Mutating a minibinder against glutamate racemase

The target is glutamate racemase from Pseudomonadota: MQSGFVGIFDSGVGGLAVYRAARKLLPHQAFVYVADSGFAPYGSRESAYIIRRVTEIADALVNNGAKALVVACNTATVTTVTALRAKYSLPIIGIEPAIKPAAAISRNGRIVVLTTRRTAESEAVAQLCVRYGTHVQIMLQPCPGLADQVEAGNIDGEEVKEMLRQYLAPAVSLANDVVVLGCTHFTFLADQIQNLAGPQVTIIEPSEAVARQLAHRLSSSKMISVNQAQAAEAFYTTAASPSAVGDIMSKLLGRRIEVLAANGLGLASIA

The starting binder is: MKKKSINLTIPLFLENGATFPLNFSDVKNLEEAEKTVEEQIKDFKKFIDKDDDDDDDDDDREFFLKVVRRLYKFLLEFFK

In silico complex, binder last:
């Protein structure tokens, strides 16, 4: 792995949406992606558990030559980013809430956030809705089961399509003009969401904003890769079966990739 | 810069496939927030009771109450 790569990590495969956006914006940049699939999910864990997992992943990436870290998970970001920035001097980019930019872009003042039950019940989302809902009408649409479908690689089956029809129906009925993808997994469904919502609806997903922030931080630190003959990439997982995770990640990216055991980074995997 | 009011709708997708529209429309002060919370709880209870045959109602009730409780916390802070 070339020194000076960008490390991207998530509890599972949802952070691939961030990787894809970052690669598109930075075509010559080296990336290492880590799916902590063997120790997921994070959403029901205590903060101390999440901090320990994320710190171990960050240590492994920094020790292997990372020049920036991207925390491609909302739960991990809100739990750990302050601690990571206190420990490390390299740029650390997290997922910014998309509610504020959606409120700014909406033309008719009606926005919808597609999210999970866990996110919809969170204090962080409640605070954002109260803070930014003074100028727009915000709809929070929980989509139970939808992220799990993407995590299993099910992105185009009839079950997913019916879920999307059901979950989008309220927003379509009220003519909401902005759809916020409130989970990185939902980016892999964006085309279907656009088709159901109509061509006049703007979809905002978190991965592009994260990619822009990464590019900005790399530029400010004079670390943008230039004139690379080929853009390096490597994918790791802590799951017991790297090949099984690799099949899902290959499907989500639409090309074959090899996923390696995280032991190659000095990070313990589940046996 | 105009009037300080909150507009928020949360379609709560329940386990039985139904959707309950939790709605805070043009809420301008704490008194209106409290009245809205009381009305939403009353309406939700009627909605759940009409669909009578499944103990999964407890999970939907818990989700609803978590959402309402967290929103009310920040409504108190906002209108303070």
């Amino acid at each position: 792995m070339q020194s000076g790569f960008v490390g991207i990590f998530d509890s599972g495969v949802g952070g691939l949406a961030v990787y894809r956006a970052a690669r598109k914006l930075l075509p010559h940049q080296a990336f290492v992606y880590v799916a902590d699939s063997g120790f997921a999910p994070y959403g029901s864990r205590e903060s101390a558990y999440i901090i320990r997992r994320v710190t171990e992943i960050a240590d492994a990436l920094v020790n292997n030559g990372a020049k920036a870290l991207v925390v491609a998970c909302n739960t991990a970001t809100v739990t750990t980013v302050t601690a990571l920035r206190a420990k490390y001097s390299l740029p650390i980019i997290g997922i910014e809430p998309a509610i504020k930019p959606a409120a700014a872009i909406s033309r008719n003042g009606r926005i919808v956030v597609l999210t999970t039950r866990r996110t919809a019940e969170s204090e962080a989302v409640a605070q954002l809705c109260v803070r930014y809902g003074t100028h727009v009408q915000i709809m929070l649409q929980p989509c139970p089961g939808l992220a799990d479908q993407v995590e299993a690689g099910n992105i185009d089956g009839e079950e997913v399509k019916e879920m999307l029809r059901q979950y989008l129906a309220p927003a379509v009925s009220l003519a909401n003009d902005v759809v916020v993808l409130g989970c990185t997994h939902f980016t892999f469904l964006a085309d279907q969401i656009q088709n159901l919502a109509g061509p006049q609806v703007t979809i905002i997903e978190p991965s592009e904003a994260v990619a822009r922030q990464l590019a900005h931080r790399l530029s400010s630190s004079k670390m943008i890769s230039v004139n690379q003959a080929q853009a390096a990439e490597a994918f790791y997982t802590t799951a017991a079966s790297p090949s099984a995770v690799g099949d899902i990640m290959s499907k989500l990216l639409g090309r074959r990739i090899e996923v390696l055991a995280a032991n190659g980074l000095g990070l313990a995997s589940i046996a | 810069m105009k009037k300080k009011s909150i507009n928020l709708t949360i379609p709560l997708f329940l386990e039985n496939g139904a959707t309950f529209p939790l709605n805070f429309s043009d809420v301008k002060n704490l008194e209106e927030a409290e009245k809205t919370v009381e009305e939403q709880i009353k309406d939700f209870k009627k909605f759940i009771d009409k669909d009578d045959d499944d103990d999964d109602d407890d999970d939907d009730r818990e989700f609803f109450l978590k959402v309402v409780r967290r929103l009310y916390k920040f409504l108190l802070e906002f209108f303070k």

Every structure and every effect on binding described here is computed, not measured.

Round 1. Would you keep the binder's K73->N variant or drop it? Prediction: drop it; binding suffers badly. In the starting design, K73 on the binder's second helix forms a salt bridge with the target's E123. Asparagine is shorter and uncharged, and the variant cannot be placed reliably on the target. Losing the reach to E123 is a plausible cause. The starting design remains the running best.

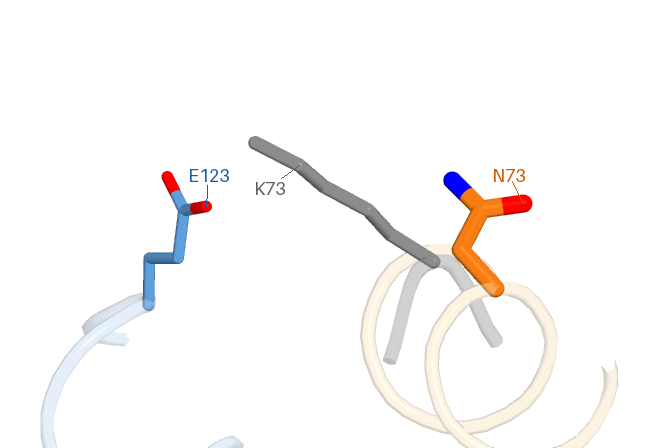
K73->N beside target E123, with the old side chain in gray, the new one in orange and the target in blue. These views use one predicted model apiece and draw its polar contacts as dashes; the discussion ignores those that don't recur across predictions.

Round 2. Should D60->E make the binder hold the target less well than the running best does? Prediction: yes, far less well. D60, also on the second helix, pairs with the target's R117. Glutamate keeps the negative charge and adds just one methylene group, yet no dependable complex emerges. The geometry may matter here as well as the charge, though the contacts cannot confirm it. The mutation is discarded.

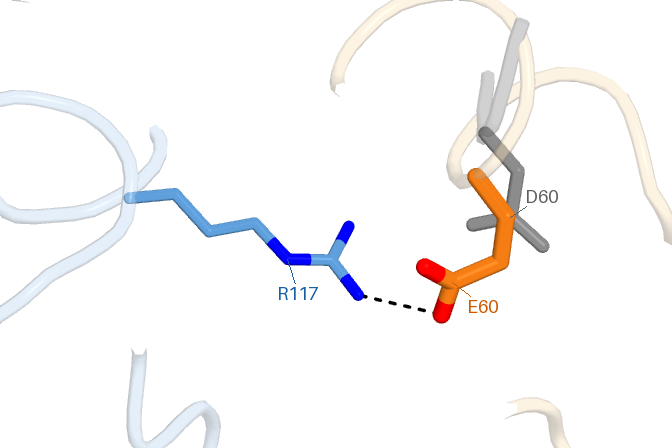
D60->E beside target R117.

Round 3. Is it true that N7->F, L71->P, K73->F and L75->V together leave binding unaffected? Prediction: no, binding drops steeply. N7, on the binder's first strand, makes backbone hydrogen bonds with target G133 and I138, while L71, K73 and L75 meet target A126, E123 and V130 respectively. The variant has no clear binding mode and is dropped. Proline tends to break helices and phenylalanine cannot form a salt bridge, but neither can be singled out.

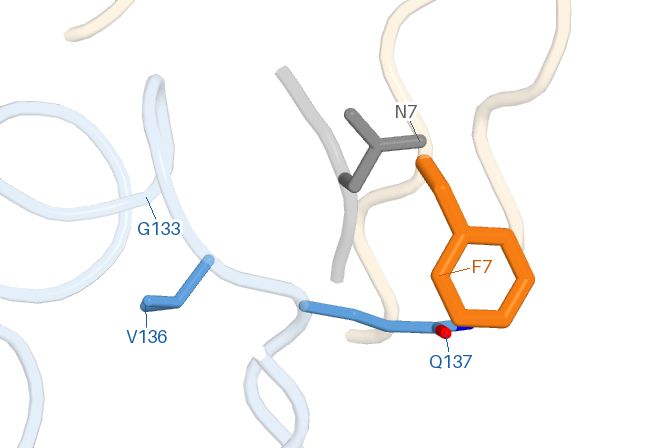
N7->F near target G133, V136 and Q137, with the variant laid onto the earlier design's pose.

Round 4. Briefly: L75->Q and binding? Prediction: it impairs binding. The binder's L75 rests against V130 on a target helix, whereas glutamine only grazes it. A polar amide is probably a poor partner for this greasy spot. Binder F13 also loses its backbone hydrogen bond to target R117, and new contacts from binder L8, F78 and F79 apparently do not compensate. L75 stays.

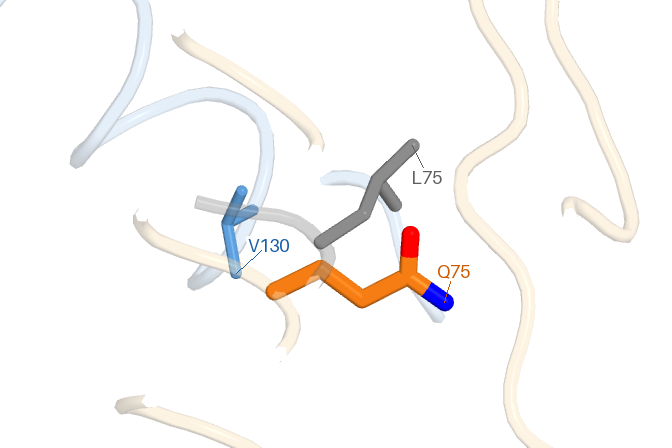
L75->Q beside target V130.

Round 5. Would you keep or drop a variant with N7->K, I10->S, F13->M and E15->Q? Prediction: either way; binding hardly shifts. Binder K7 preserves the bonds to target G133 and I138, as it can because they use only the backbone. S10 still touches target L140 and adds a hydrogen bond to its backbone. M13 keeps the contacts with target R117 and Y167 and adds Q166, while position 15 gives up only a faint touch on R117. The running best is unchanged.

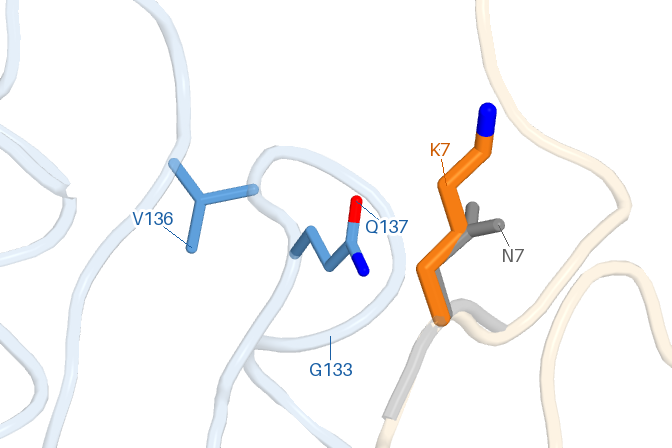
N7->K near target G133, V136 and Q137.

Round 6. In choosing which designs to keep, should we expect the L71->I variant to bind worse than the running best? Prediction: no, it should bind far better. Both side chains are hydrophobic, and both lie against the target's A126. Elsewhere, the binder's F13 picks up target Q141 and P170. A subtle reseating of the binder is possible, but the contacts at position 71 do not explain so large a gain. This variant becomes the running best.

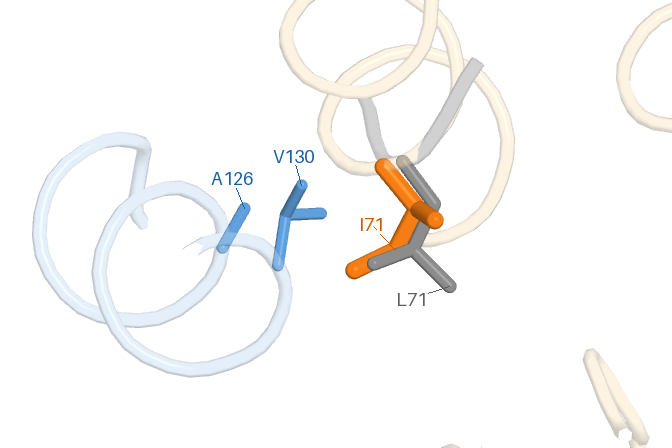
L71->I beside target A126 and V130.

Round 7. Is binding indifferent to the combination of P11->Y, L14->Y, R70->M and L75->V? Prediction: no, it falls sharply. Binder P11 sits against target M139, Q141 and P170. Y11 instead meets Q137 and M139 and makes backbone bonds with I138 and L140, the usual partners of binder T9, which suggests that the strand has slipped. M70 loses the arginine's hydrogen bond to the backbone of target E121, V75 scarcely reaches target V130, and position 14 stays marginal. The blame cannot be divided, and all four are dropped.

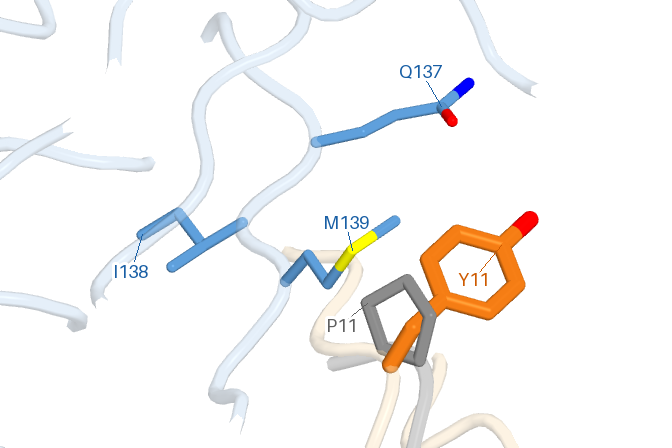
P11->Y near target Q137, I138 and M139, with the old binder laid onto the new pose.

Round 8. In short, what does I6->A do to binding? Prediction: it impairs binding severely. I6, on the binder's first strand, covers target V130 and T134, while alanine merely brushes G133. Removing that hydrophobic bulk likely leaves the end of the strand poorly anchored. Binder E62 also ends up near the like-charged target E46. I6 is retained.

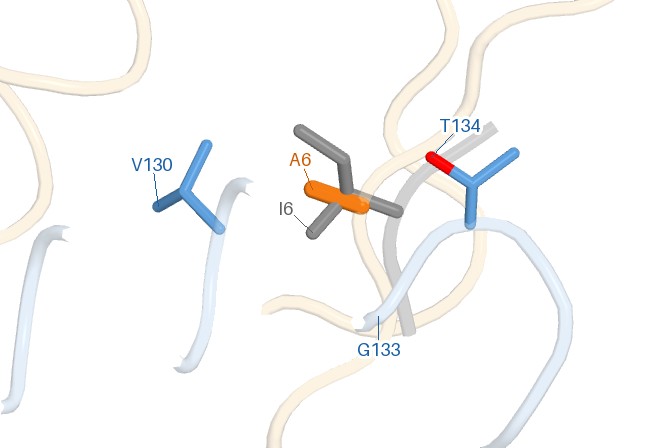
I6->A near target V130, G133 and T134.

Round 9. Keep or drop the variant carrying S5->V, I71->K, L75->F and F78->L? Prediction: drop it; binding suffers greatly. The binder shifts on the target. K71 leaves target A126 and forms a salt bridge with E121, but also comes close to the positive R117. F75 touches target A126 and V130, L78 keeps V130 but loses T134, and position 5 remains peripheral. A charge in a formerly hydrophobic contact could drive the shift, although the mutation is not tested alone.

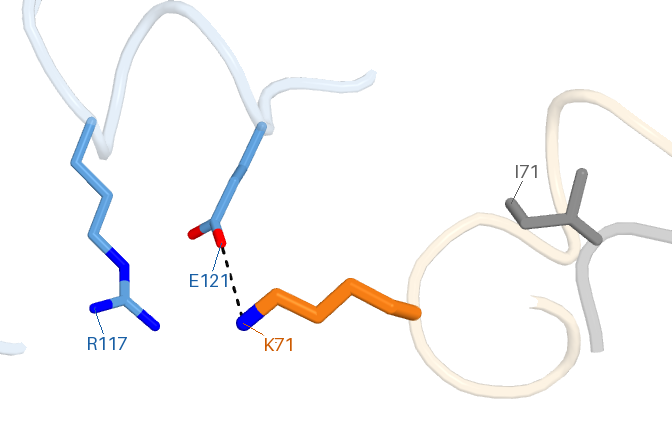
I71->K near target R117 and E121, with the old binder laid onto the new pose.

Round 10. May I ask whether the R70->A variant should bind worse than the running best? Prediction: no, about the same. Binder R70 hydrogen-bonds to the backbone of target E121 and leans on S122 and E123. Alanine keeps only a contact with E123, so the arginine seems to contribute little overall, perhaps because exposed polar bonds compete with water. The running best keeps R70.

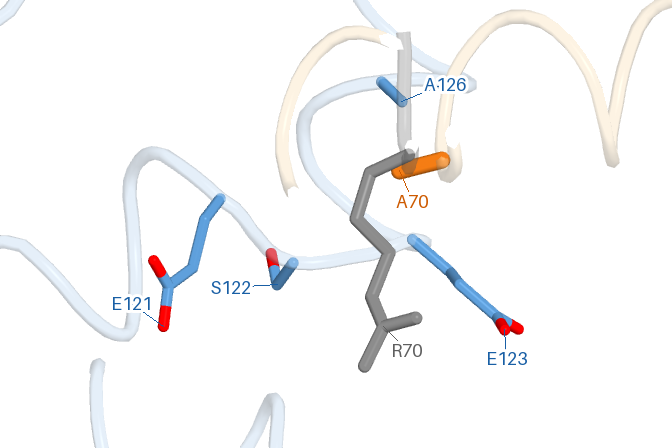
R70->A near target E121, S122, E123 and A126.

Round 11. Is it true that K4->D, L8->M, F13->L and F78->Y would leave binding as it is? Prediction: no, it would drop a long way. In the running best, binder L8 nestles against target C129 and I138, F13 spreads across Q141, Q166, Y167 and P170, and F78 covers V130 and T134. K4 only skims T134. Reshaping several hydrophobic contacts at once may be too much, but the variant's placement is too uncertain to say. It is set aside.

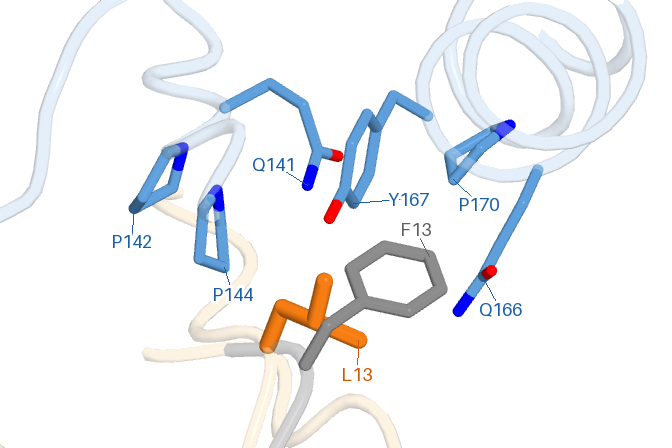
F13->L near target Q141, P142, P144, Q166, Y167 and P170.

Round 12. Briefly: T9->M, L14->Q, R70->A and K73->H, and binding? Prediction: they improve it. Binder M9 keeps the backbone bonds to target I138 and L140, and its long nonpolar side chain adds contacts with Q137, M139 and L174. H73 replaces the salt bridge to target E123 with a hydrogen bond, so a full charge there may be unnecessary. Q14 and A70 hardly engage the target. Binder K4 gains hydrogen bonds to target V130 and T134, while I10 and F13 lose contacts. The methionine is an appealing explanation but is not isolated. All four mutations enter the running best.

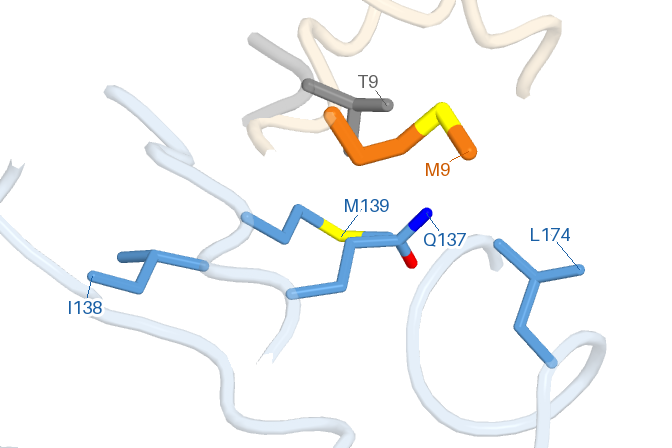
T9->M near target Q137, I138, M139 and L174.

Round 13. Would you keep the I71->L variant or drop it? Prediction: either way; binding stays about level. Binder I71 now touches target A126 and V130, and leucine keeps only A126. The opposite swap brings a large predicted gain in round 6, so isoleucine's advantage seems to depend on the surrounding sequence. The running best keeps I71.

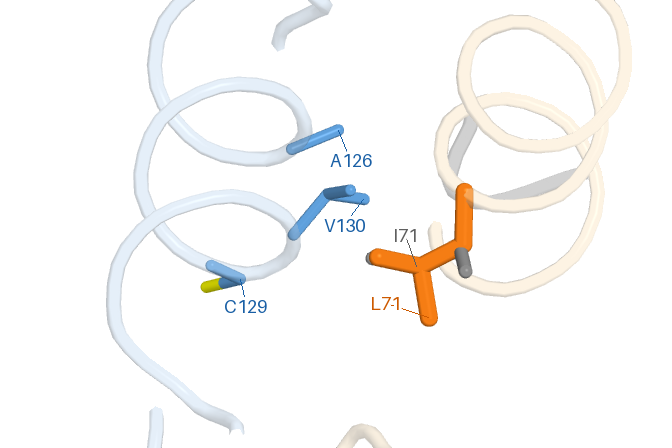
I71->L near target A126, C129 and V130.

Round 14. Should a variant with N7->E, G17->A, K66->M and F74->L bind worse than the running best? Prediction: yes, much worse. Binder N7 now also hydrogen-bonds to the backbone of target G133 and T134, K66 pairs with E121, and F74 lies across E123, A126 and Q127. G17 is only on the fringe of P170. The mutations remove an amide, a positive charge and an aromatic ring, and any of these losses might be why no credible complex forms. None is kept.

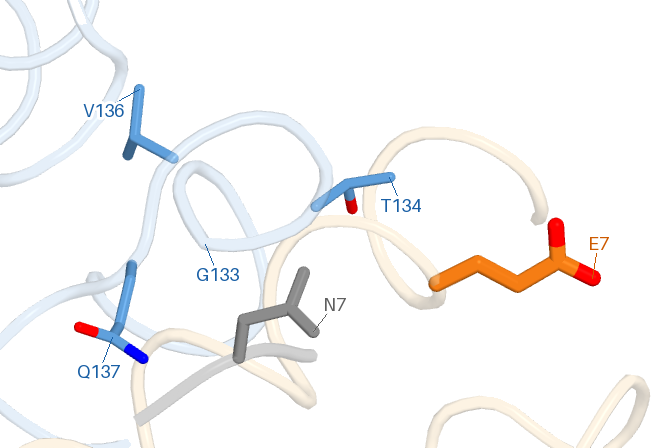
N7->E near target G133, T134, V136 and Q137, with the variant laid onto the earlier design's pose.

Round 15. Is it true that D59->E would leave binding unaffected? Prediction: yes, essentially unaffected. D59, on the binder's second helix, hydrogen-bonds through its backbone to target R117. Glutamate keeps that bond and adds a salt bridge to the same arginine. Binder E62 already pairs with R117, which may be why another acid adds so little. D59 stays.

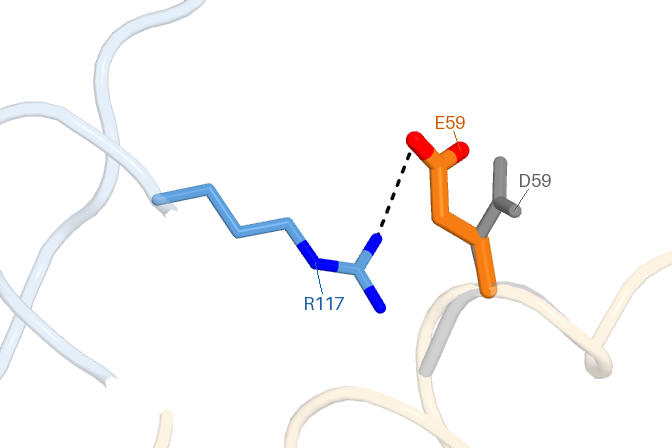
D59->E beside target R117.

Round 16. How do N7->Y, P11->Y, F63->Y and F74->T affect binding? Prediction: they impair it heavily. Binder F63 fits among target R117, A120, E121 and P142, where an extra hydroxyl might not be welcome. Tyrosines also replace the smaller N7 and P11 along the target's strand, and threonine cannot cover the helix surface that F74 does. With no trustworthy structure for the variant, these remain guesses. It is dropped.

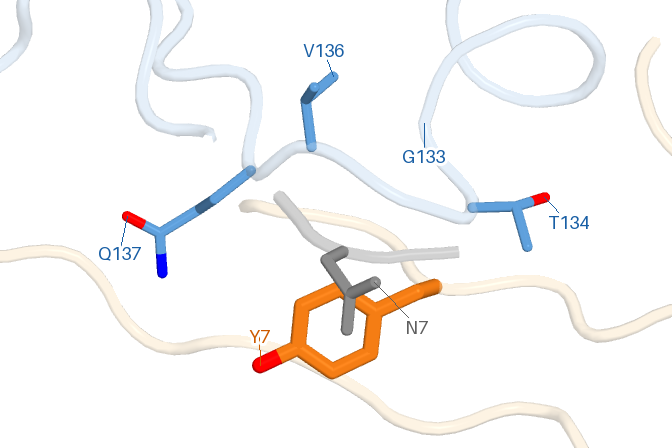
N7->Y near target G133, T134, V136 and Q137, with the variant laid onto the earlier design's pose.

Round 17. Would you keep or drop P11->V, E62->R, K66->M and F74->Y as a set? Prediction: drop it; binding suffers badly. Binder E62 and K66 form salt bridges with target R117 and E121. Arginine reverses the first charge and methionine erases the second, a plausible reason that the variant finds no convincing position. However, P11 against target M139, L140 and Q141 and F74 against the target helix change too, so the cause is unresolved. The running best stands.

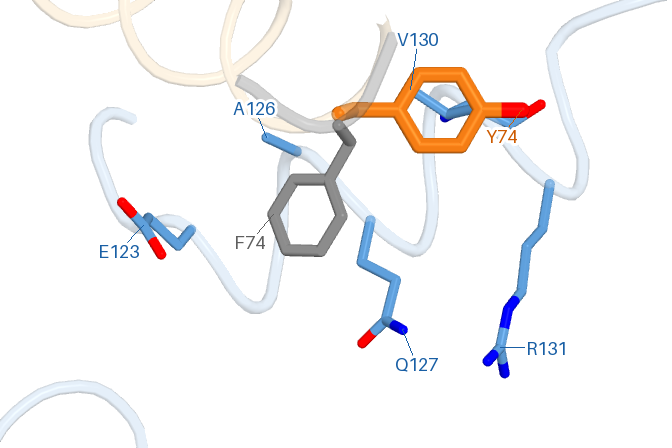
F74->Y near target E123, A126, Q127, V130 and R131, with the variant laid onto the earlier design's pose.

The best design overall comes from round 12 and carries T9->M, L14->Q, R70->A, L71->I and K73->H. It has a confidently modelled interface and is predicted to bind far better than the start.

Its sequence is: MKKKSINLMIPLFQENGATFPLNFSDVKNLEEAEKTVEEQIKDFKKFIDKDDDDDDDDDDREFFLKVVRAIYHFLLEFFK

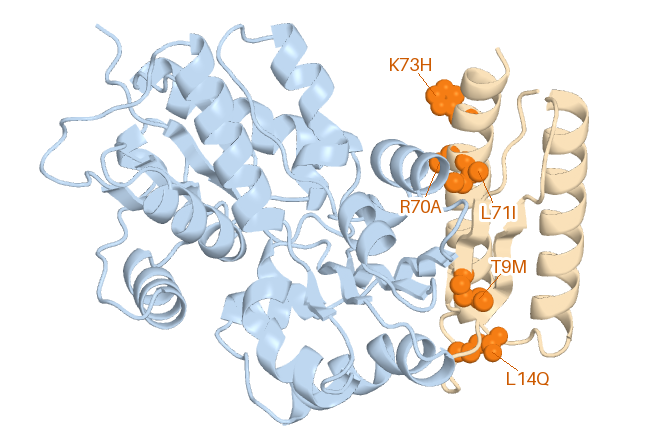
The final complex, with the target in pale blue, the binder in pale orange and the side chains that differ from the start as orange spheres.

What does this target want from a binder? The predictions favor a strand that pairs with the backbone of target I138 and L140 through binder positions 7 and 9. They favor a bulky hydrophobic residue at 6 against target V130. The best design also has L8 against C129 and I138, and a methionine at 9 that reaches M139 and L174. P11 is worth retaining, although its replacements are only tested in combination.

On the binder's second helix, the predictions favor nonpolar residues at 71 and 75, near target A126 and V130, with isoleucine the safer choice at 71. Every well-placed design keeps F63 and F74. The favored polar arrangement has D60 unchanged, an acid at 62 facing target R117, a lysine at 66 facing E121, and a lysine or histidine at 73 that reaches E123. Positions 59 and 70 appear more forgiving.

The predictions argue against alanine at 6, glutamate at 60, asparagine at 73 and glutamine at 75. Less directly, they discourage proline or lysine at 71 and disturbing the charges at 62 and 66. An added salt bridge alone is no reason to expect tighter binding.